User: I have a nanobody design against a nacre protein from the pearl oyster Pinctada fucata.

Target: MTLWILSIVALLSCTYSYGEQNCAQFGMCSGEERFGDTGCYNPGDIMKYPEACLTLRCQKIGNRYKAVFEKIECYYKGRCFRNNETWLQNRGDQCFLWTCTVTNKKYRFRPEPTSCQGK

Starting binder: QVQLVESGGGLVQAGGSLRLSCAASGRTFDVPVVGWFRQAPGKEREIVGAITIYSTGKYYADSVRGRVTISRDYAQNTVYLQMNSLKPEDTAVYYCAAALEYDVELLGRAEGYDYWGQGTQVTVSS

Co-folded model of the target and the binder:
């Protein structure tokens, strides 16, 4: 913390016009750039990224502000599937039962050949 | 079991461009992640970039920053690697790989990928 304070003590006229977006400078978490999120978030805020079925929470950890993992679900073709959720895929003469498996901070799909009949 | 086939490799002059393709044999890409790796002679295989198949998430190695783009053509079940401003040090065998698990910590690491193509040679002449 002290190492950055010295950088801020510039001339008053230069320091009063902040043209820079630095969320940590304001005690906030940065959004995930890979999802196009350039916003800042307060500690305790929930950060949702539906295109990855990812939920993070802004937390203050020591002297840092970090988006901490909260939840992930399986993202598949615009939908979020919960852990152990299944769906049927019909590929013509062959059908597959898909299973979403979520473990900790990761997910996988597990398609298994199955009958195309509903029961 | 996913079988991956790369294509589009070849000889190109420095400063040129090349587009590599990765197709899943006989099935759609039913995996969360596809990555592109390369291996130069005498060197270890290294990440070029990765894409989460059904989202906008992308990862690129620093060594190719600003020169490559990974994209997906869902209709053709193909993932592309567009390489521009090619340099002789980009000469390598390029591999397409697929990961059965989305794991943000392993996107840039070969051990996070379960299936690999046979590779396509890219040669950049000076």

How does it sit?

Advisor: The model finds no convincing placement for it on the target. All structures and outcomes here are computed predictions, and none comes from an assay. Numbering runs sequentially along each chain, without an antibody scheme. Each step is compared with the best design so far, the reference.

User: Is the predicted effect of D30->S, in CDR1, on affinity positive, negative or null?

Advisor: D30 has no defined partners to begin with, and the predicted effect is negative. The serine variant has no clear placement either, so contacts cannot explain the loss. The start remains the reference.

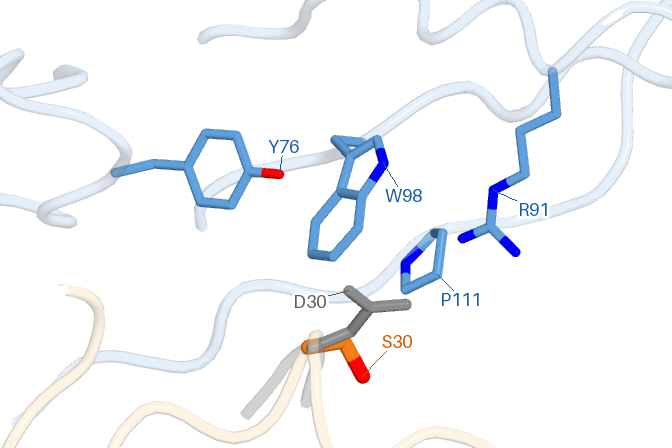
D30->S is shown with the old side chain gray, the new one orange, and target Y76, R91, W98 and P111 blue. The close-ups each come from a single predicted structure, whose polar contacts are dashed; only those that persist from model to model count as bonds in the text.

User: P32, also in CDR1, likewise has no assigned partner. Is P32->V predicted to strengthen or weaken binding?

Advisor: It is predicted to strengthen it, and V32 enters the reference. The binder now takes a defined position, with V32 against target F109. Valine may suit that aromatic surface while freeing the backbone from proline's constraint.

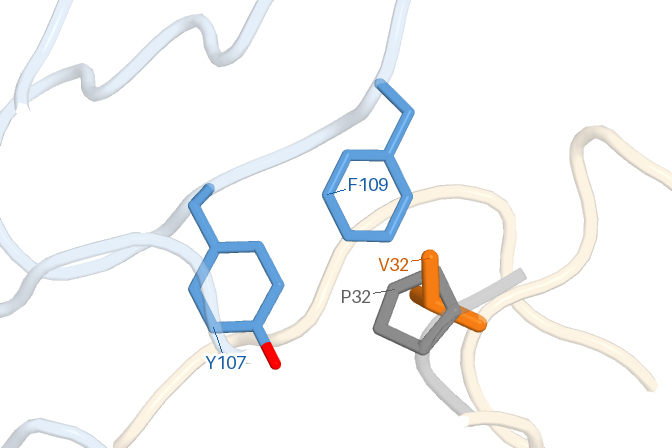
P32->V is shown with target Y107 and F109.

User: Consider F29->N + Y54->E + Y102->F + D103->T. Does that make a weaker binder?

Advisor: In CDR1, F29 rests on target F96, W98 and P111. In CDR2, Y54 meets target Y76, W98 and F109, with a backbone hydrogen bond to K77. In CDR3, Y102 contacts target I72 and Y107, pairing backbones with the latter, and D103 touches target K106.

Yes, predicted binding is weaker, so the set is dropped. The placement becomes uncertain. Putting polar groups against aromatic patches is a plausible cause, though no mutation is isolated.

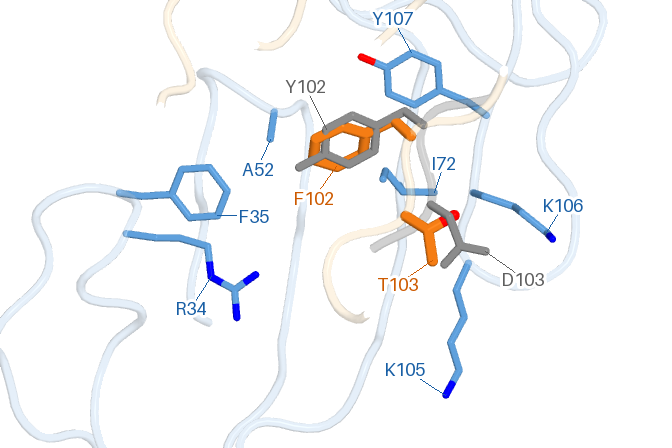
Y102->F + D103->T is shown with target I72, K106 and Y107.

User: Identify the impact of D30->N + S55->L + L100->G + V104->N on binding strength.

Advisor: D30 lies against target P111, and S55, in CDR2, against target Y75. In CDR3, L100 grazes target Y107 and R108, while V104 shares a backbone hydrogen bond with target K105.

Predicted binding strength decreases sharply, and the reference stands. With four mutations and no dependable structure, the cause is unresolved.

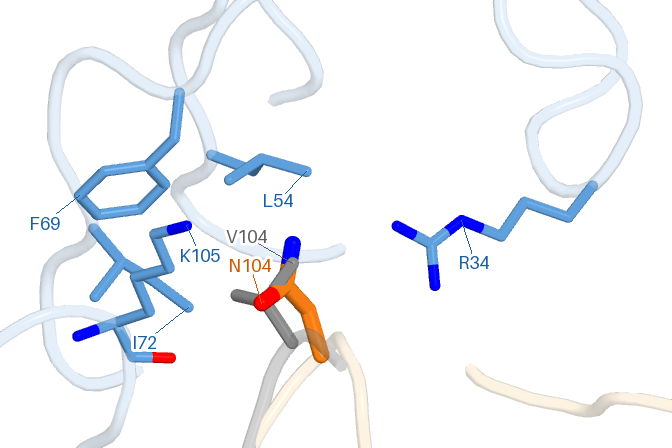
V104->N is overlaid on the earlier design's pose, with target R34, L54, F69, I72 and K105.

User: Could S55->T alone, at that contact with target Y75, boost binding?

Advisor: No, it is expected to reduce binding greatly, so S55 stays. The binder no longer has a credible placement. Threonine adds only a methyl group, which suggests there is little room for branching next to the backbone here.

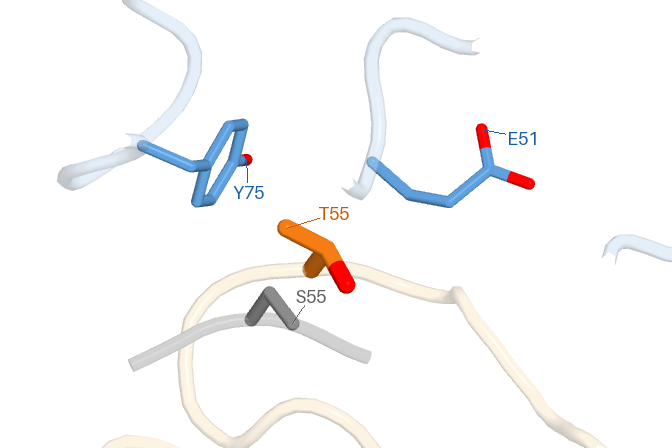
S55->T is shown with target E51 and Y75.

User: Y102 sits against target I72 and Y107. Before I order Y102->L, does it hurt binding?

Advisor: Yes, predicted binding suffers badly, and leucine is not kept. No reliable arrangement emerges. A flat aromatic ring probably fills this site in a way that leucine cannot.

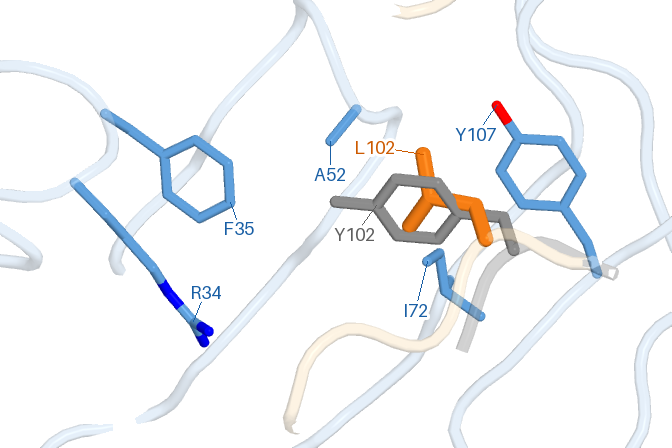
Y102->L is shown with target A52, I72 and Y107.

User: F29 touches target F96, W98 and P111, and Y102 contacts target I72 and Y107. Is the effect of F29->L + Y102->F positive, negative or null?

Advisor: Strongly positive in the prediction, and both join the reference. L29 keeps the same partners. F102 retains tyrosine's contacts and backbone bond and adds target A52. Elsewhere, binder V104 gains target R34 and F35, while binder D30 eases off target P111.

Losing the hydroxyl may suit a nonpolar pocket, and leucine may fit its patch better, but the credit cannot be divided. Y102->F also appears in an earlier losing set, so a failed combination need not rule out each member.

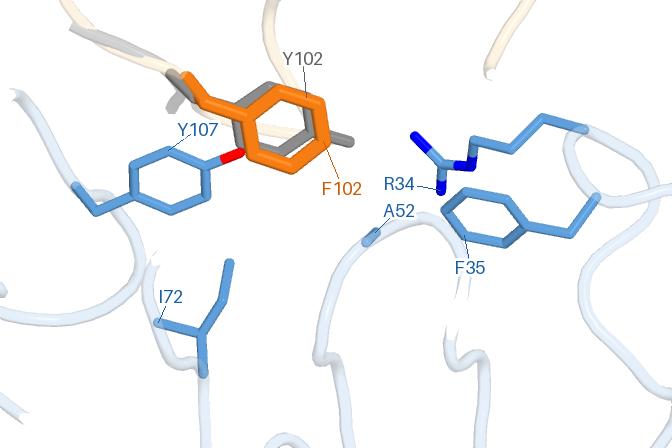
Y102->F is shown with target F35, A52, I72 and Y107.

User: Is L29->Y + E101->Y predicted to strengthen or weaken binding?

Advisor: L29 occupies the target's F96, W98 and P111 patch. E101, in CDR3, forms a salt bridge with target K106 and leans on R108.

The pair is predicted to weaken it, and neither mutation is kept. Y29 loses target W98. Y101 touches target K106 and R108 and hydrogen-bonds to the latter, but the salt bridge is gone. Either loss could be responsible.

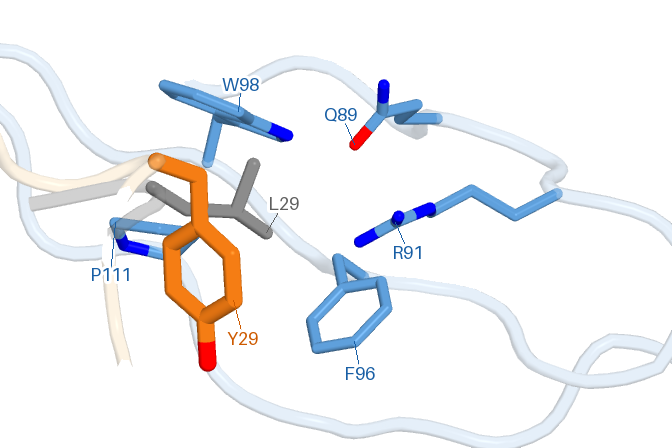
L29->Y is shown with target F96, W98 and P111.

User: D103 also touches target K106. Does D103->H make this a weaker binder?

Advisor: Yes, it is modelled as far weaker, so D103 stays. Histidine still meets target K106, and binder V104 and E105 gain contacts with target K105. However, binder V32 and Y54 lose target F109, and F102 loses target A52. Removing a negative charge near lysines may shift the binder away from its hydrophobic contacts.

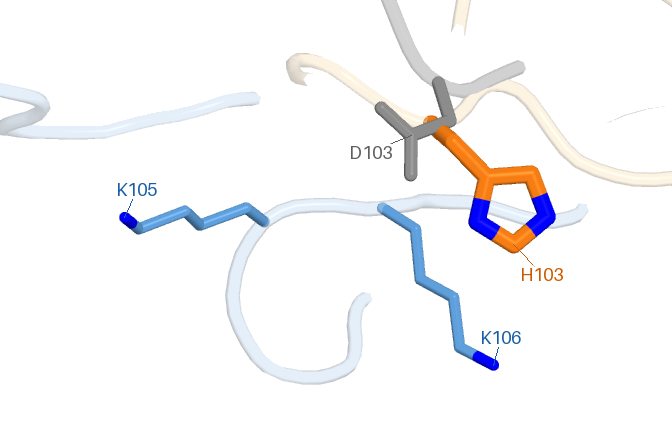
D103->H is shown with target K105 and K106.

User: What is the impact of L29->Q, at the patch of target F96, W98 and P111?

Advisor: Computed binding strength decreases, and L29 remains. Glutamine hydrogen-bonds to target R91 and keeps W98 and P111, but gives up F96. The new polar bond apparently does not repay the lost hydrophobic packing.

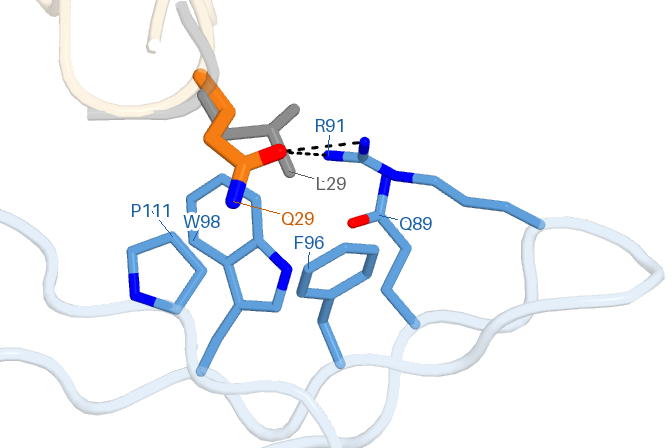
L29->Q is shown with target R91, F96, W98 and P111.

User: K58, in CDR2, makes no lasting contact with the target. Could K58->T boost binding?

Advisor: No, predicted binding stays about level, and the reference keeps K58. Threonine finds no regular partner either, which probably explains the indifference.

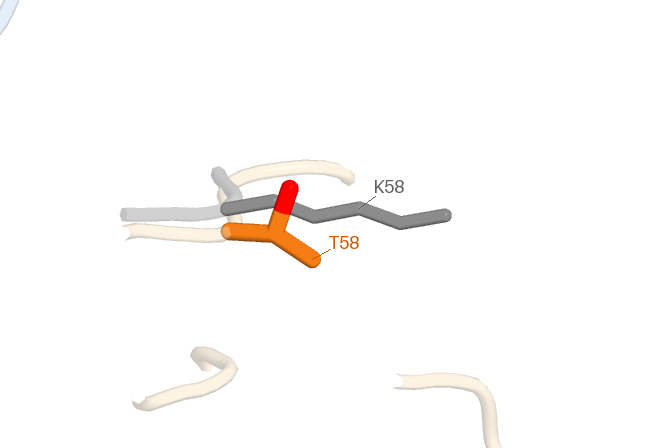
K58->T is shown with no target residue close enough to draw.

User: V32 rests on target F109. Would ordering V32->S cost me any binding?

Advisor: Yes, predicted binding suffers greatly, so V32 stays. The binder loses its defined position. Since neither proline nor serine here gives a clear placement, valine's nonpolar contact with target F109 probably helps anchor the binder.

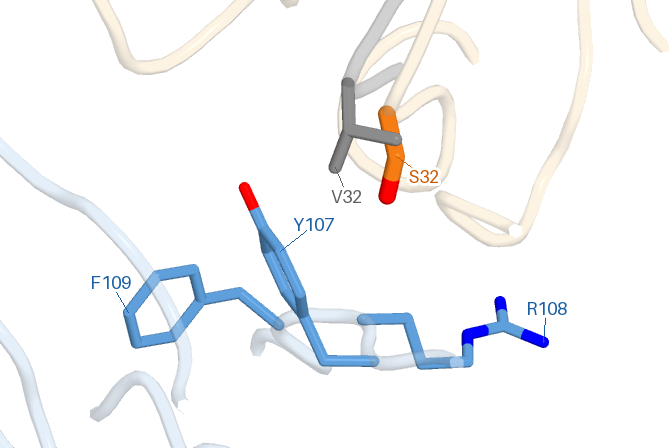
V32->S is shown with target Y107, R108 and F109.

User: Is the effect of T56->P + G57->L + E105->D + L107->W positive, negative or null?

Advisor: T56 and G57 in CDR2 and L107 in CDR3 have no consistent partners, and E105 in CDR3 only brushes target R34.

The predicted effect is positive, and all four are carried forward. P56 meets target E51 and Y75, and L57 reaches target F35, E51 and A52. D105 forms a salt bridge with target K105, while W107 lightly touches target R34 and F35. Binder V104 trades those two for target L54 and K105, including a backbone bond to K105. Added packing and charge pairing probably help, though this step cannot separate them.

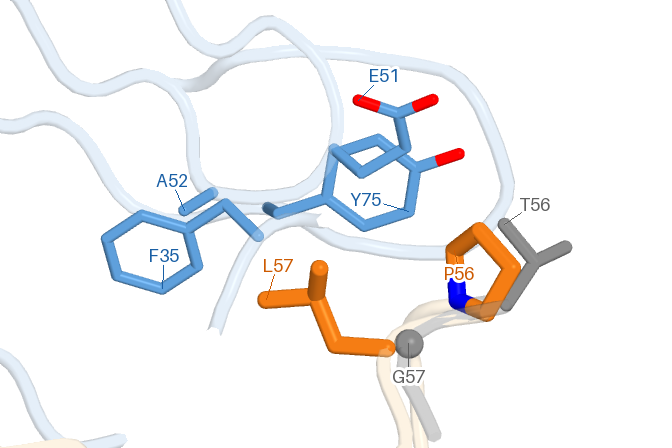
T56->P + G57->L is shown with target F35, E51, A52 and Y75.

User: Is D30->I + F102->L predicted to strengthen or weaken binding?

Advisor: D30 only grazes target P111. F102 sits against target I72 and Y107, with its backbone bond to the latter.

The pair is predicted to weaken it, and the reference stands. I30 spreads over target W98, F109 and P111, while L102 keeps target Y107 but loses I72. Given the earlier result for Y102->L, the missing ring is the likelier cause, though neither mutation is isolated here.

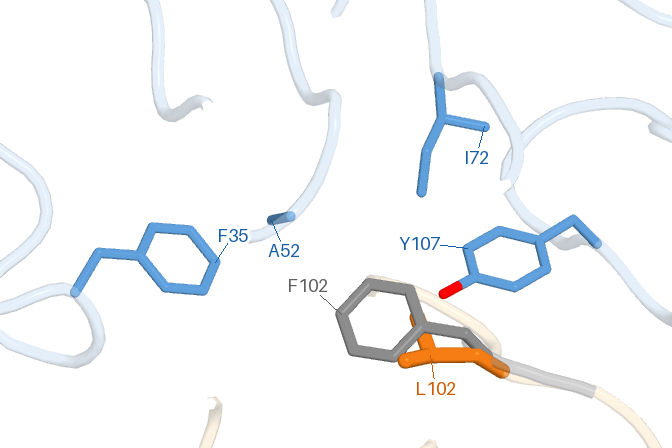
F102->L is shown with target F35, A52, I72 and Y107.

User: G108, in CDR3, has no regular partner on the target. Does G108->T make a weaker binder?

Advisor: No, the prediction is a stronger one, and T108 joins the reference. Threonine reaches target R34, although binder L57 loses target E51 and A52, and binder E101 packs less against target K106. Adding a side chain beside that arginine may outweigh those losses, and may also stiffen the loop.

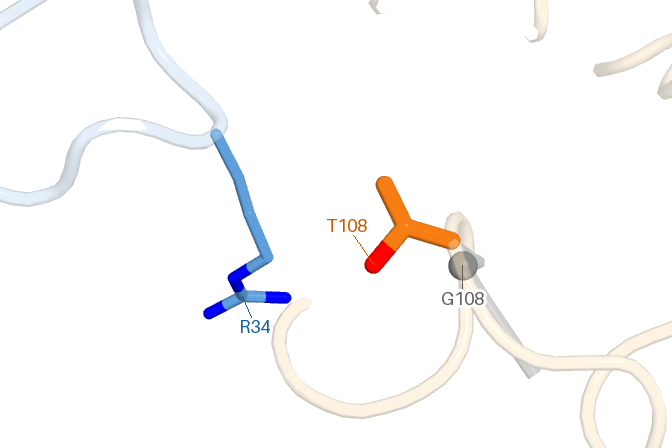
G108->T is shown with target R34.

User: Identify the impact of S55->F on binding strength.

Advisor: S55 now hydrogen-bonds to the backbone of target E51 as well as touching Y75.

Predicted binding strength decreases, so serine stays. F55 contacts target E51, A52 and Y75 but cannot make that hydrogen bond. Binder Y54 loses its backbone bond to target K77, and binder P56 loses both its partners. Binder E101 regains packing with target K106, and binder T108 hydrogen-bonds to target R34, apparently without making up the difference. The bulky ring probably pushes its CDR2 neighbours off the target.

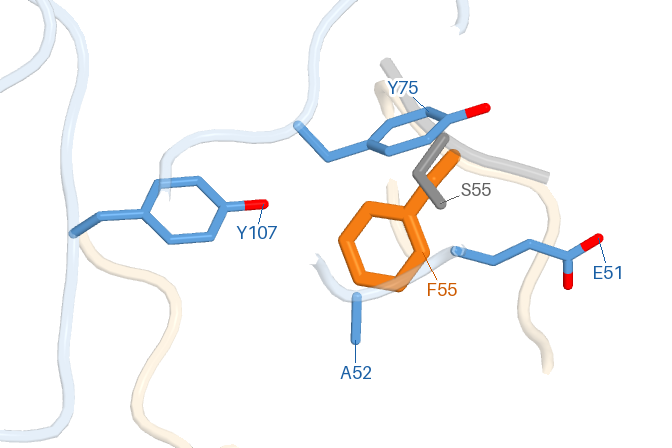
S55->F is shown with target E51, A52, Y75 and Y107.

User: Which design comes out best?

Advisor: The one carrying F29->L + P32->V + T56->P + G57->L + Y102->F + E105->D + L107->W + G108->T. It is predicted to bind far better than the start, with a confidently modelled interface.

Final binder: QVQLVESGGGLVQAGGSLRLSCAASGRTLDVVVVGWFRQAPGKEREIVGAITIYSPLKYYADSVRGRVTISRDYAQNTVYLQMNSLKPEDTAVYYCAAALEFDVDLWTRAEGYDYWGQGTQVTVSS

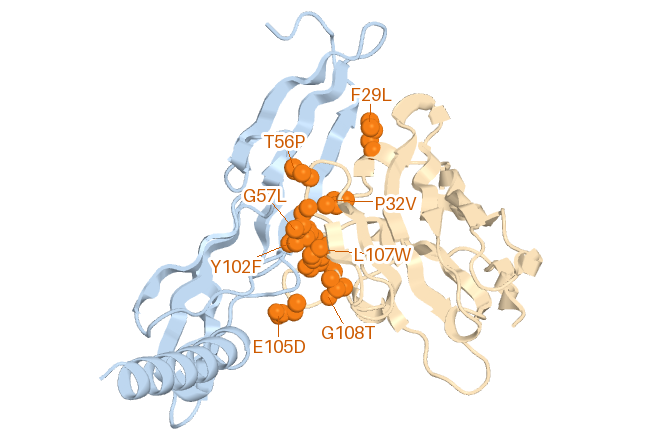
The whole final complex is shown with the target pale blue, the binder pale orange, and side chains that differ from the start as orange spheres.

User: What does this target want from a binder?

Advisor: The predictions favor hydrophobic side chains matched to its aromatic patches: leucine at binder position 29 against target F96, W98 and P111, valine at 32 against target F109, and phenylalanine at 102 among target F35, A52, I72 and Y107. Binder Y54 covers target Y76, W98 and F109, and the backbones of binder Y54, F102 and V104 pair with target K77, Y107 and K105, respectively.

They also favor an acidic CDR3, with binder E101, D103 and D105 facing target K105 and K106, while binder R27 in CDR1 pairs with target E112. Binder P56 meets target E51 and Y75, and binder L57, W107 and T108 extend the packing toward target R34 and F35, though only T108 of these four is tested alone.

They argue against polar residues at binder positions 29 and 32, leucine at 102, histidine at 103, and replacing the small serine at 55 with something branched or bulky.